Side-chain substitutions in a nanobody against a bacterial four-helix bundle protein

A surface that mixes acidic, basic and nonpolar side chains poses a problem for a binder, which must cover the hydrophobic parts while giving nearby charges a suitable partner or access to water. The target here, a bacterial four-helix bundle protein, presents such a surface along its helices and N-terminal loop. The binder is a 116-residue nanobody (VHH). All structures and binding effects below come from computing and evaluating model interfaces, not from measurement.

Target sequence: MSENEKLDNKEFAKILEKRTRTFAVSIIKLSGKLPNTTEGKVIKNQLTKSGTSIGANYREANRARSKADFRSKIKISESEASESQYWLEIILEMKWIKLEEMKIEIEEAGELLAIFTSIGKNLN

Starting nanobody sequence: EVQLVESGGGLVQAGGSLRLFCAASGFTIRGQEMAWLRQAPGKRREWVALITRLSRTYYADSVKDRFTISRDNAKNTVSLQMNSLKPEDTAIYFCARVKLLGILLWGQGTQVTVSS

Folding the sequences together gives this model.
């Protein structure tokens, strides 16, 4: 098993940019299902911001001018994935959206969090 | 013994199609993240296609709309349908088991050669 054969990171980055963009669109659509109450609007705004920021910051990371800048942007994407996960958990506990209708977003938020955590660890 | 075995490679004319298969043994592909990668002569190995645990698919730009990754949990196989093949697609194609976009296991590869 040879993990020492380096993959072309350009294609890896492109795939992850596409994956995070797909998630952002999915989150925007999901946020549209939230109730039009004061508390619902707050969670809608927070989830939409955090869910779309994962990919936005990753895209900036791929254009970083230094290793430190790249790591900083990766940590932001990680943080936004964690925050998105929190808002999705709140939505589920409030029963505003059925689990069946948000299961994909819940699982993907967790996977993106794990991916960005792993990228951050591999920078040392 | 945990193993991935690719098959279905060969020689094909430009514009043609091939279907690659990857048989997994020693583990079940259900709920696994799986990928196809390729390595052309003198080039580094590159990502081609990814299928996530939830069966979402992602593709390199160079193969998008021409290649389709899929899995068959009943047969414990992953496949890559390759259409509109170009000479640039000539490579050894590898099936891989992936975790957090890191490669855990590689197959031995299958050669695809596209003639002009």
């Amino acid at each position: 098993m040879s993990e020492n054969e380096k993959l072309d990171n350009k294609e890896f980055a492109k795939i992850l940019e596409k994956r995070t963009r797909t998630f952002a669109v999915s989150i925007i659509k999901l946020s549209g299902k939230l109730p039009n109450t004061t508390e619902g609007k707050v969670i809608k705004n927070q989830l939409t911001k955090s869910g779309t920021s994962i990919g936005a910051n990753y895209r900036e990371a791929n254009r970083a001018r230094s290793k430190a800048d790249f790591r900083s942007k990766i940590k932001i994407s990680e943080s936004e994935a964690s925050e998105s996960q929190y808002w999705l958990e709140i939505i589920l506990e409030m029963k505003w959206i059925k689990l069946e209708e948000m299961k994909i977003e819940i699982e993907e938020a967790g996977e993106l969090l794990a991916i960005f955590t792993s990228i951050g660890k591999n920078l040392n | 013994e945990v193993q991935l075995v690719e098959s279905g490679g060969g020689l094909v004319q430009a514009g043609g199609s091939l279907r690659l298969f990857c048989a997994a043994s020693g583990f079940t592909i259900r709920g696994q993240e799986m990928a196809w990668l390729r390595q052309a002569p003198g080039k580094r190995r590159e990502w081609v296609a990814l299928i996530t645990r939830l069966s979402r698919t992602y593709y390199a730009d160079s193969v998008k709309d021409r290649f389709t990754i899929s899995r068959d949990n009943a047969k414990n196989t992953v496949s890559l349908q390759m259409n509109s093949l170009k000479p640039e697609d000539t490579a050894i194609y590898f099936c891989a088991r992936v975790k957090l976009l890191g490669i855990l296991l590689w197959g031995q590869g299958t050669q695809v050669t596209v003639s002009s």

Residues are numbered sequentially along each chain, without an antibody numbering scheme. In the starting model, binder Glu33, Asp61 and Arg53 form salt bridges with target Arg19, Lys18 and Glu111, respectively. The nanobody's framework residue Trp47 lies against target Leu7, Glu11, Phe12 and Ile15. Each variant is made from, and compared with, the best design so far, called the incumbent.

1. L54Y and Y58W enlarge two CDR2 residues: Leu54, which rests on target Glu107, and Tyr58, which lies against target Lys18 and Arg19. The pair is predicted to reduce affinity, and the starting design remains the incumbent. Both new rings keep the same partners, so the contacts do not explain the loss. Added bulk may fit less well, but neither substitution can be blamed individually.

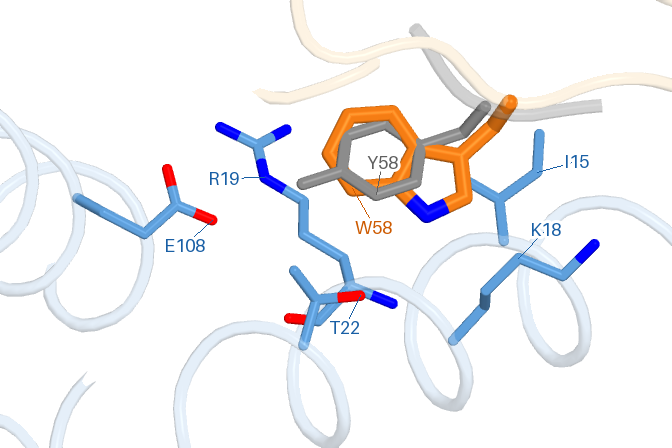
Y58W near target Lys18, Arg19 and Thr22, with the old side chain gray, the new one orange and target residues blue, as in all close-ups. These views use one predicted model apiece and draw its polar contacts as dashes; the text counts only contacts that most of the models share.

2. L101D and I103R put charges into CDR3, where Leu101 contacts target Phe12 and Ile103 contacts target Leu7. The model indicates a stronger interface, and both substitutions are carried forward. The nanobody shifts its pose: Asp101 meets target Ser118 and hydrogen-bonds to Asn122, while Arg103 lies against target Glu5. Binder Thr52 now touches target Arg19, binder Arg56 pairs with target Glu107, and binder Leu104 forms a main-chain hydrogen bond with target Lys6. The gain may reflect this whole rearrangement more than either side chain.

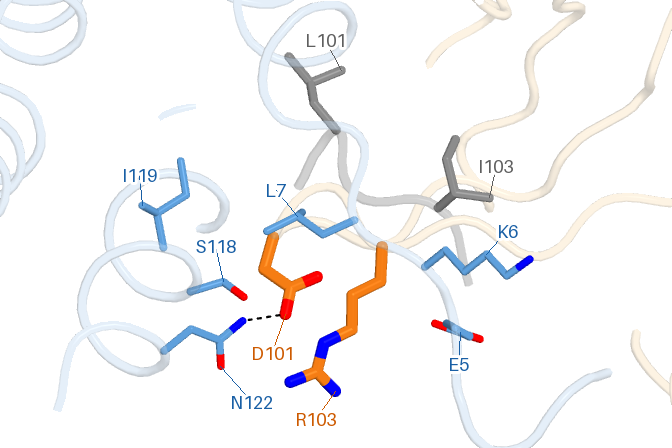
L101D and I103R near target Glu5, Ser118 and Asn122, with the previous binder superimposed on the new pose.

3. E33R reverses the charge of CDR1 Glu33, which forms a salt bridge with target Arg19 and lies close to target Glu111. Against the incumbent, the variant is predicted to be a far poorer binder and is discarded. No reliable pose emerges, so new contacts cannot be assigned. Repulsion from Arg19 probably outweighs any attraction to Glu111.

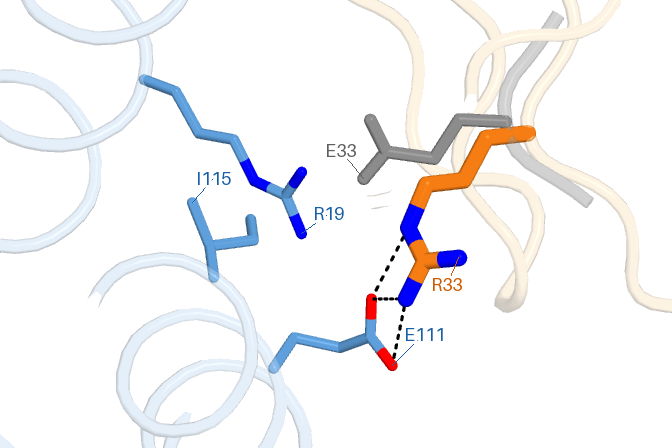
E33R with target Arg19, Glu111 and Ile115.

4. G102I adds a branched side chain at CDR3 Gly102, which only grazes target Lys6, Leu7, Asp8 and Phe12. The computed affinity falls, and glycine stays. Ile102 packs against Phe12, but binder Arg56 loses its salt bridge to target Glu107, and binder Leu100 and Asp101 lose contact with target Ala114 and Ser118. Bulk here may draw CDR3 away from the C-terminal helix, a cost that new contacts with the N-terminal loop apparently do not repay.

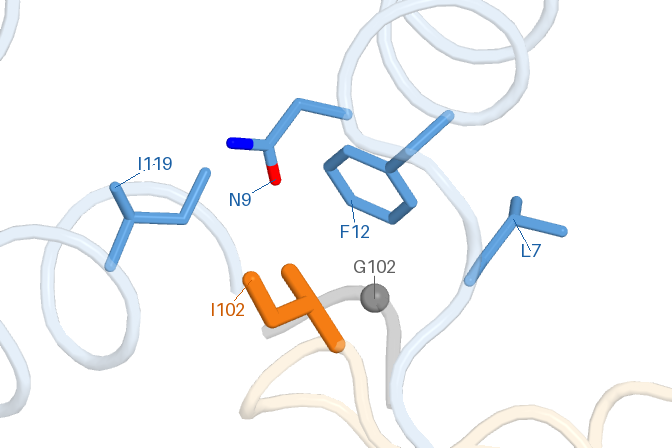
G102I with target Leu7, Phe12 and Ile119.

5. L50M and D101F alter CDR2 Leu50, which touches target Ile15, and CDR3 Asp101, which contacts target Ser118 and hydrogen-bonds to Asn122. The modelled interface is much weaker, and neither is kept. Met50 still touches Ile15, while Phe101 lies against target Ile119 and Asn122 without the hydrogen bond. Binder Leu100 also loses its packing against target Ala114 and Ile115. The large ring may displace the loop, although a contribution from methionine cannot be excluded.

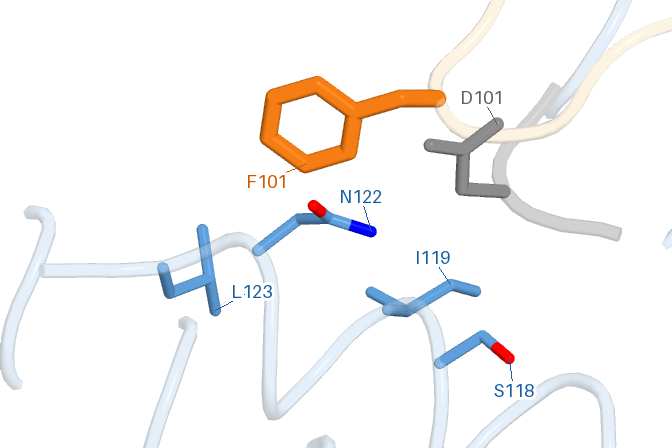
D101F with target Ser118, Ile119 and Asn122.

6. T52D introduces an acid at CDR2 Thr52, which rests against target Arg19. The variant is predicted to bind far less well than the incumbent and is dropped. The model cannot place it with confidence, leaving the cause uncertain. Although aspartate could pair with arginine, it may be costly to desolvate here, particularly with binder Glu33 already engaging Arg19.

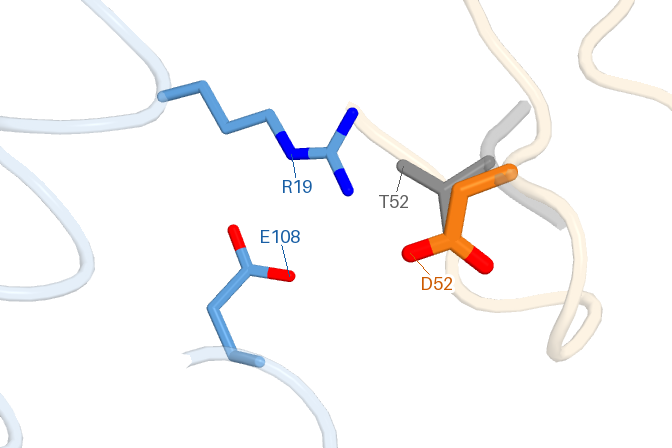
T52D with target Arg19 and Glu108.

7. R56E reverses the charge of CDR2 Arg56, which lies on target Ile104 and forms a salt bridge with Glu107. A large loss of affinity is predicted, so arginine is retained. Glu56 scarcely reaches Ile104, and the binder's main-chain bond to target Lys6 disappears. Repulsion from Glu107 is a likely cause, and new salt bridges elsewhere do not compensate.

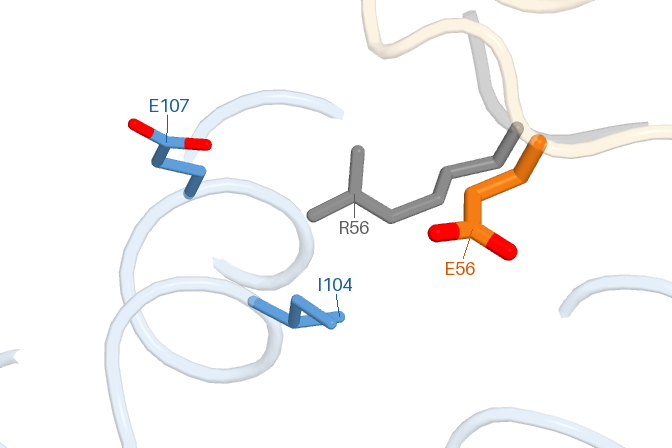
R56E with target Ile104 and Glu107.

8. E33Q and L100I change binder Glu33, the salt-bridge partner of target Arg19, and Leu100, which covers target Ala114 and Ile115. The model leaves interface strength about the same, and the incumbent stands. Gln33 hydrogen-bonds to Arg19, and Ile100 extends its packing to target Ser118, while binder Asp101 loses its contacts with Ser118 and Asn122. A neutral polar partner for Arg19 seems acceptable, though the two substitutions could have offsetting effects.

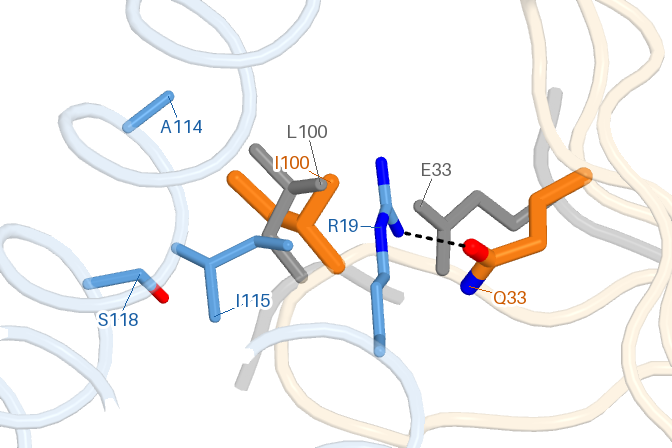
L100I and E33Q with target Arg19, Ala114, Ile115 and Ser118.

9. Y58N removes the ring of binder Tyr58, which now spans target Lys18, Arg19 and Thr22. The result is predicted to be a much poorer binder and is not kept. Asn58 touches Arg19 and hydrogen-bonds to Thr22, but no longer reaches Lys18, and binder Trp47 loses contact with target Glu11. A small amide apparently cannot replace a broad aromatic face laid against these side chains.

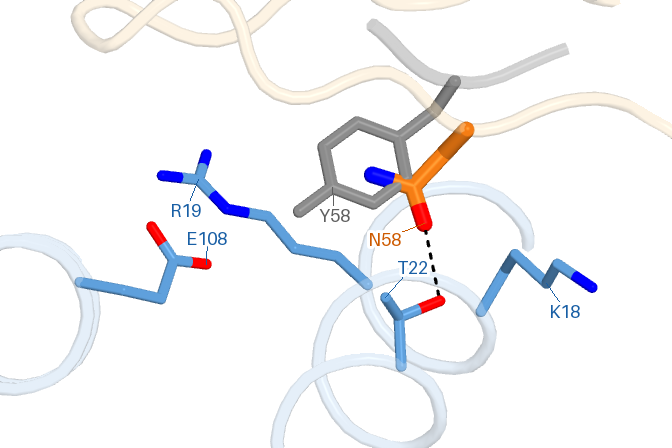
Y58N with target Lys18, Arg19 and Thr22.

10. L104M replaces CDR3 Leu104, whose backbone hydrogen-bonds to that of target Lys6. The substitution is predicted to enhance affinity and joins the incumbent. Met104 keeps the same bond, so the contacts offer no clear explanation. Its flexible, unbranched side chain may settle more easily against the target.

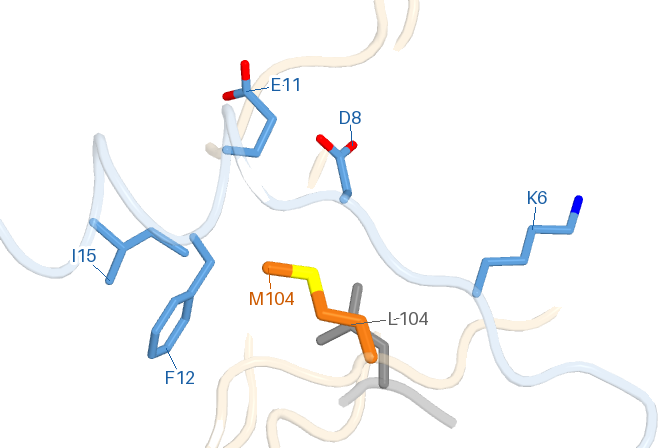
L104M with target Lys6, Phe12 and Ile15.

11. L100V and L105H change CDR3 Leu100, which sits on target Ala114 and Ile115, and Leu105, which touches target Asn4. The model indicates a weaker interface, and both leucines stay. Val100 contacts Ile115 and Ser118 but gives up Ala114, while His105 remains on Asn4. Valine's shorter reach or histidine's polarity could be responsible.

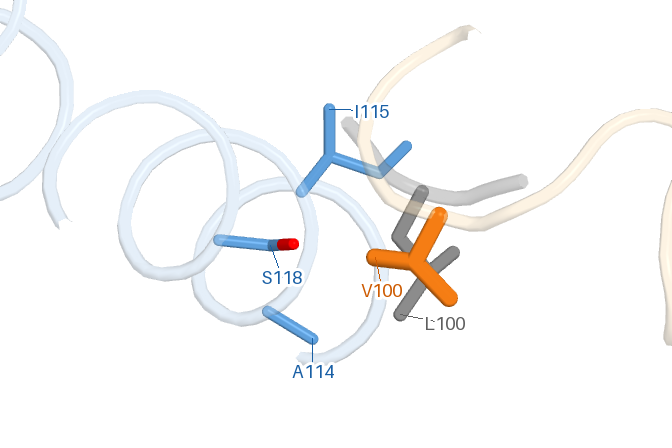
L100V with target Ala114, Ile115 and Ser118.

12. Y58R places a positive charge at binder Tyr58, which in this incumbent contacts target Arg19 and Thr22. Predicted binding is far poorer, and the variant is discarded. Arg58 forms a salt bridge with target Glu108 but also lies close to Arg19, and binder Leu50 and Arg56 lose their packing against target Ile15 and Ile104. Repulsion and loss of the ring probably cost more than the new ion pair returns.

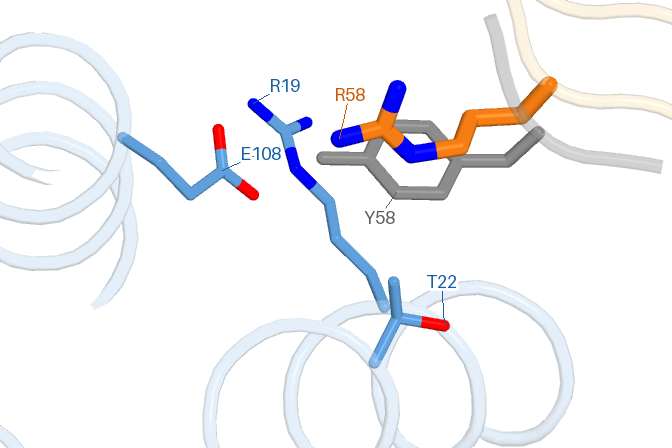
Y58R with target Arg19, Thr22 and Glu108.

13. R103G removes the side chain of CDR3 Arg103, which lies along target Glu5 and forms a salt bridge with it. The change is computed to be roughly neutral for affinity, and arginine stays. Gly103 makes only glancing contact with target Lys6 and Leu7. The salt bridge seems to contribute little, as is common for ion pairs involving a mobile, hydrated loop.

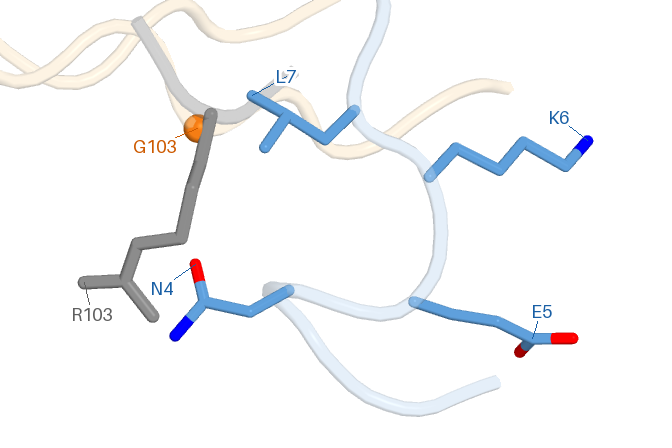
R103G with target Glu5, Lys6 and Leu7.

14. G102L and M104I alter binder Gly102, which just brushes target Phe12, and Met104, which shares a main-chain bond with target Lys6. The modelled interface weakens, and neither is adopted. Leu102 contacts target Phe12 and Ile119 and bonds to the backbone of Leu7. Ile104 lies against target Lys6 and Leu7, with its main-chain bond moved to Glu5. Binder Asp101 loses its Ser118 contact and Asn122 hydrogen bond. As in variant 4, bulk at position 102 may distort the loop, although M104I could share the blame.

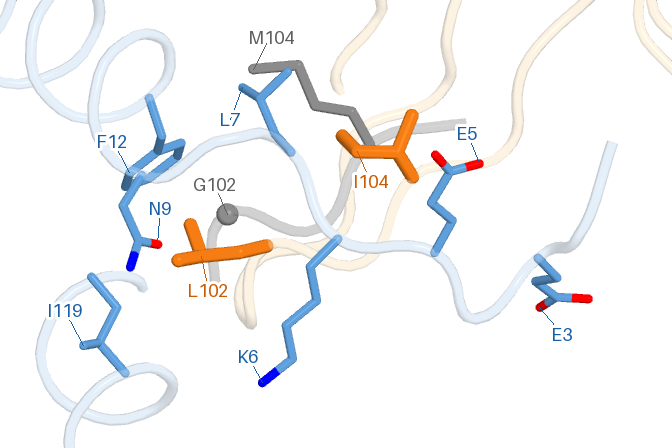
M104I and G102L with target Glu5, Lys6, Leu7, Phe12 and Ile119.

15. Y58F removes the hydroxyl from binder Tyr58, which rests on target Arg19 and Thr22. The variant is predicted to be a better binder and becomes the incumbent. Phe58 keeps both partners, so the contacts alone do not account for the gain. The ring probably supplies the useful packing, whereas the hydroxyl may carry a desolvation cost.

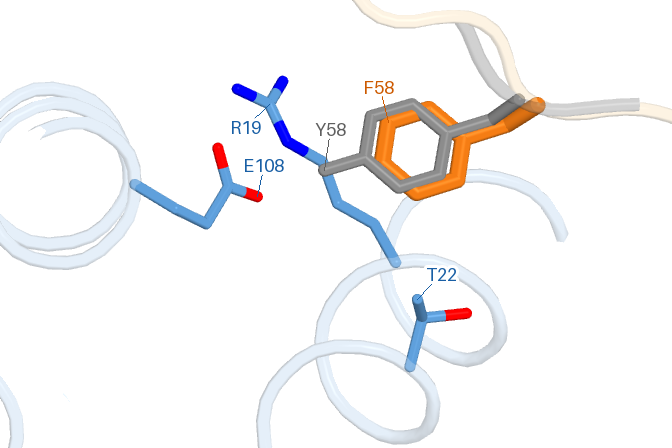
Y58F with target Arg19, Thr22 and Glu108.

16. L54S puts a small polar residue in place of CDR2 Leu54, which lies against target Glu107 and Glu111. Predicted affinity is about the same, and leucine is retained. Ser54 hydrogen-bonds to Glu111, while binder Arg53 loses its salt bridge to that residue. The gained and lost interactions may roughly cancel.

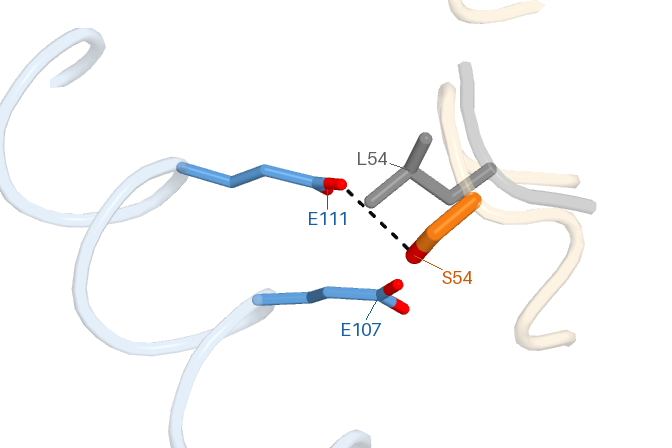
L54S with target Glu107 and Glu111.

17. Q32K adds a charge at CDR1 Gln32, which has no consistent contact with the target. The model finds the interface about as strong as before, and the incumbent stands. Lys32 also finds no partner. Binder Arg97 and Arg103 lose their salt bridges to target Glu5, again suggesting that pairing with this residue matters little.

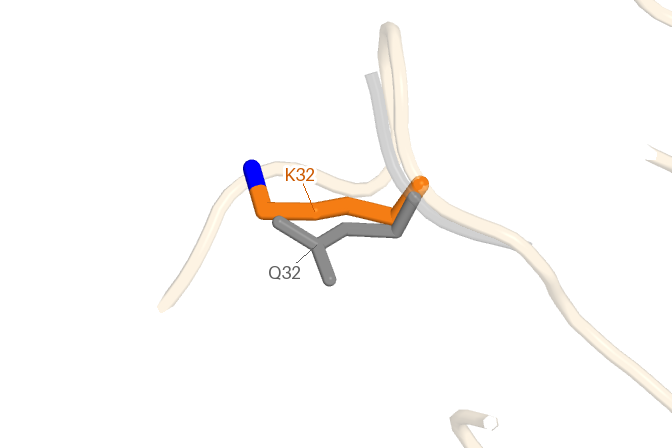
Q32K, with no target residue near enough to be drawn.

18. T57L makes CDR2 Thr57, which has no persistent target contact, larger and more hydrophobic. Binding is predicted to be essentially unchanged, and threonine stays. Binder Arg53 gains some packing against target Glu111, but Leu57 itself does not engage the target, which probably explains the tolerance.

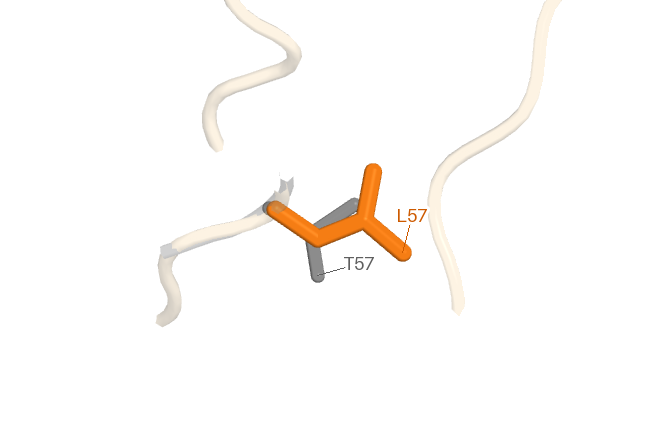
T57L, with no target residue near enough to be drawn.

The best design overall is variant 15, which carries L101D, I103R, L104M and Y58F. It is predicted to bind far better than the starting nanobody, and its interface is modelled with confidence.

Final nanobody sequence: EVQLVESGGGLVQAGGSLRLFCAASGFTIRGQEMAWLRQAPGKRREWVALITRLSRTFYADSVKDRFTISRDNAKNTVSLQMNSLKPEDTAIYFCARVKLDGRMLWGQGTQVTVSS

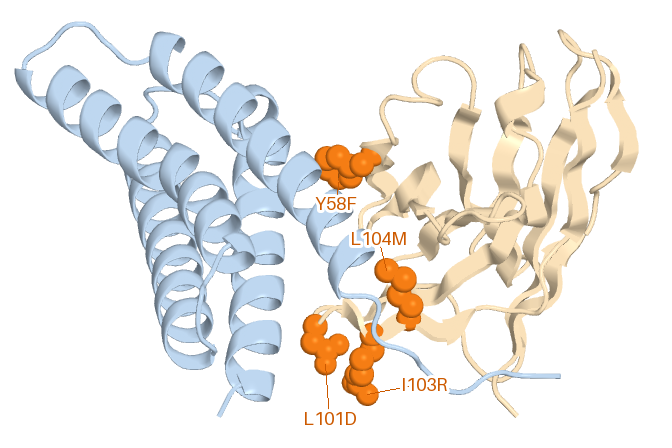
The final complex, with the target pale blue, the binder pale orange and side chains that differ from the start shown as orange spheres.

The predictions favor a binder organized around target Arg19. Binder position 58 needs an aromatic ring against Arg19 and Thr22, with phenylalanine the best of those tried. Position 33 suits glutamate, or possibly glutamine, and position 52 prefers threonine to aspartate. Position 56 favors arginine, which reaches target Ile104 and Glu107. Binder Trp47 and Leu50 cover target Ile15, and binder Asp61 pairs with target Lys18, although no variant tests these contacts in isolation.

In CDR3, the favored arrangement has a leucine-sized side chain at position 100 over target Ala114 and Ile115, and glycine at 102. Methionine at 104 keeps the main-chain bond to target Lys6 and, in the final model, touches target Phe12. Aspartate at 101 suits target Ser118 and Asn122, though its contribution is never isolated. Binder positions 32, 54, 57 and 103 tolerate the single substitutions tried. The predictions argue against arginine at 33 or 58, acids at 52 or 56, a small polar residue at 58, and bulk at 102, even where these create new contacts.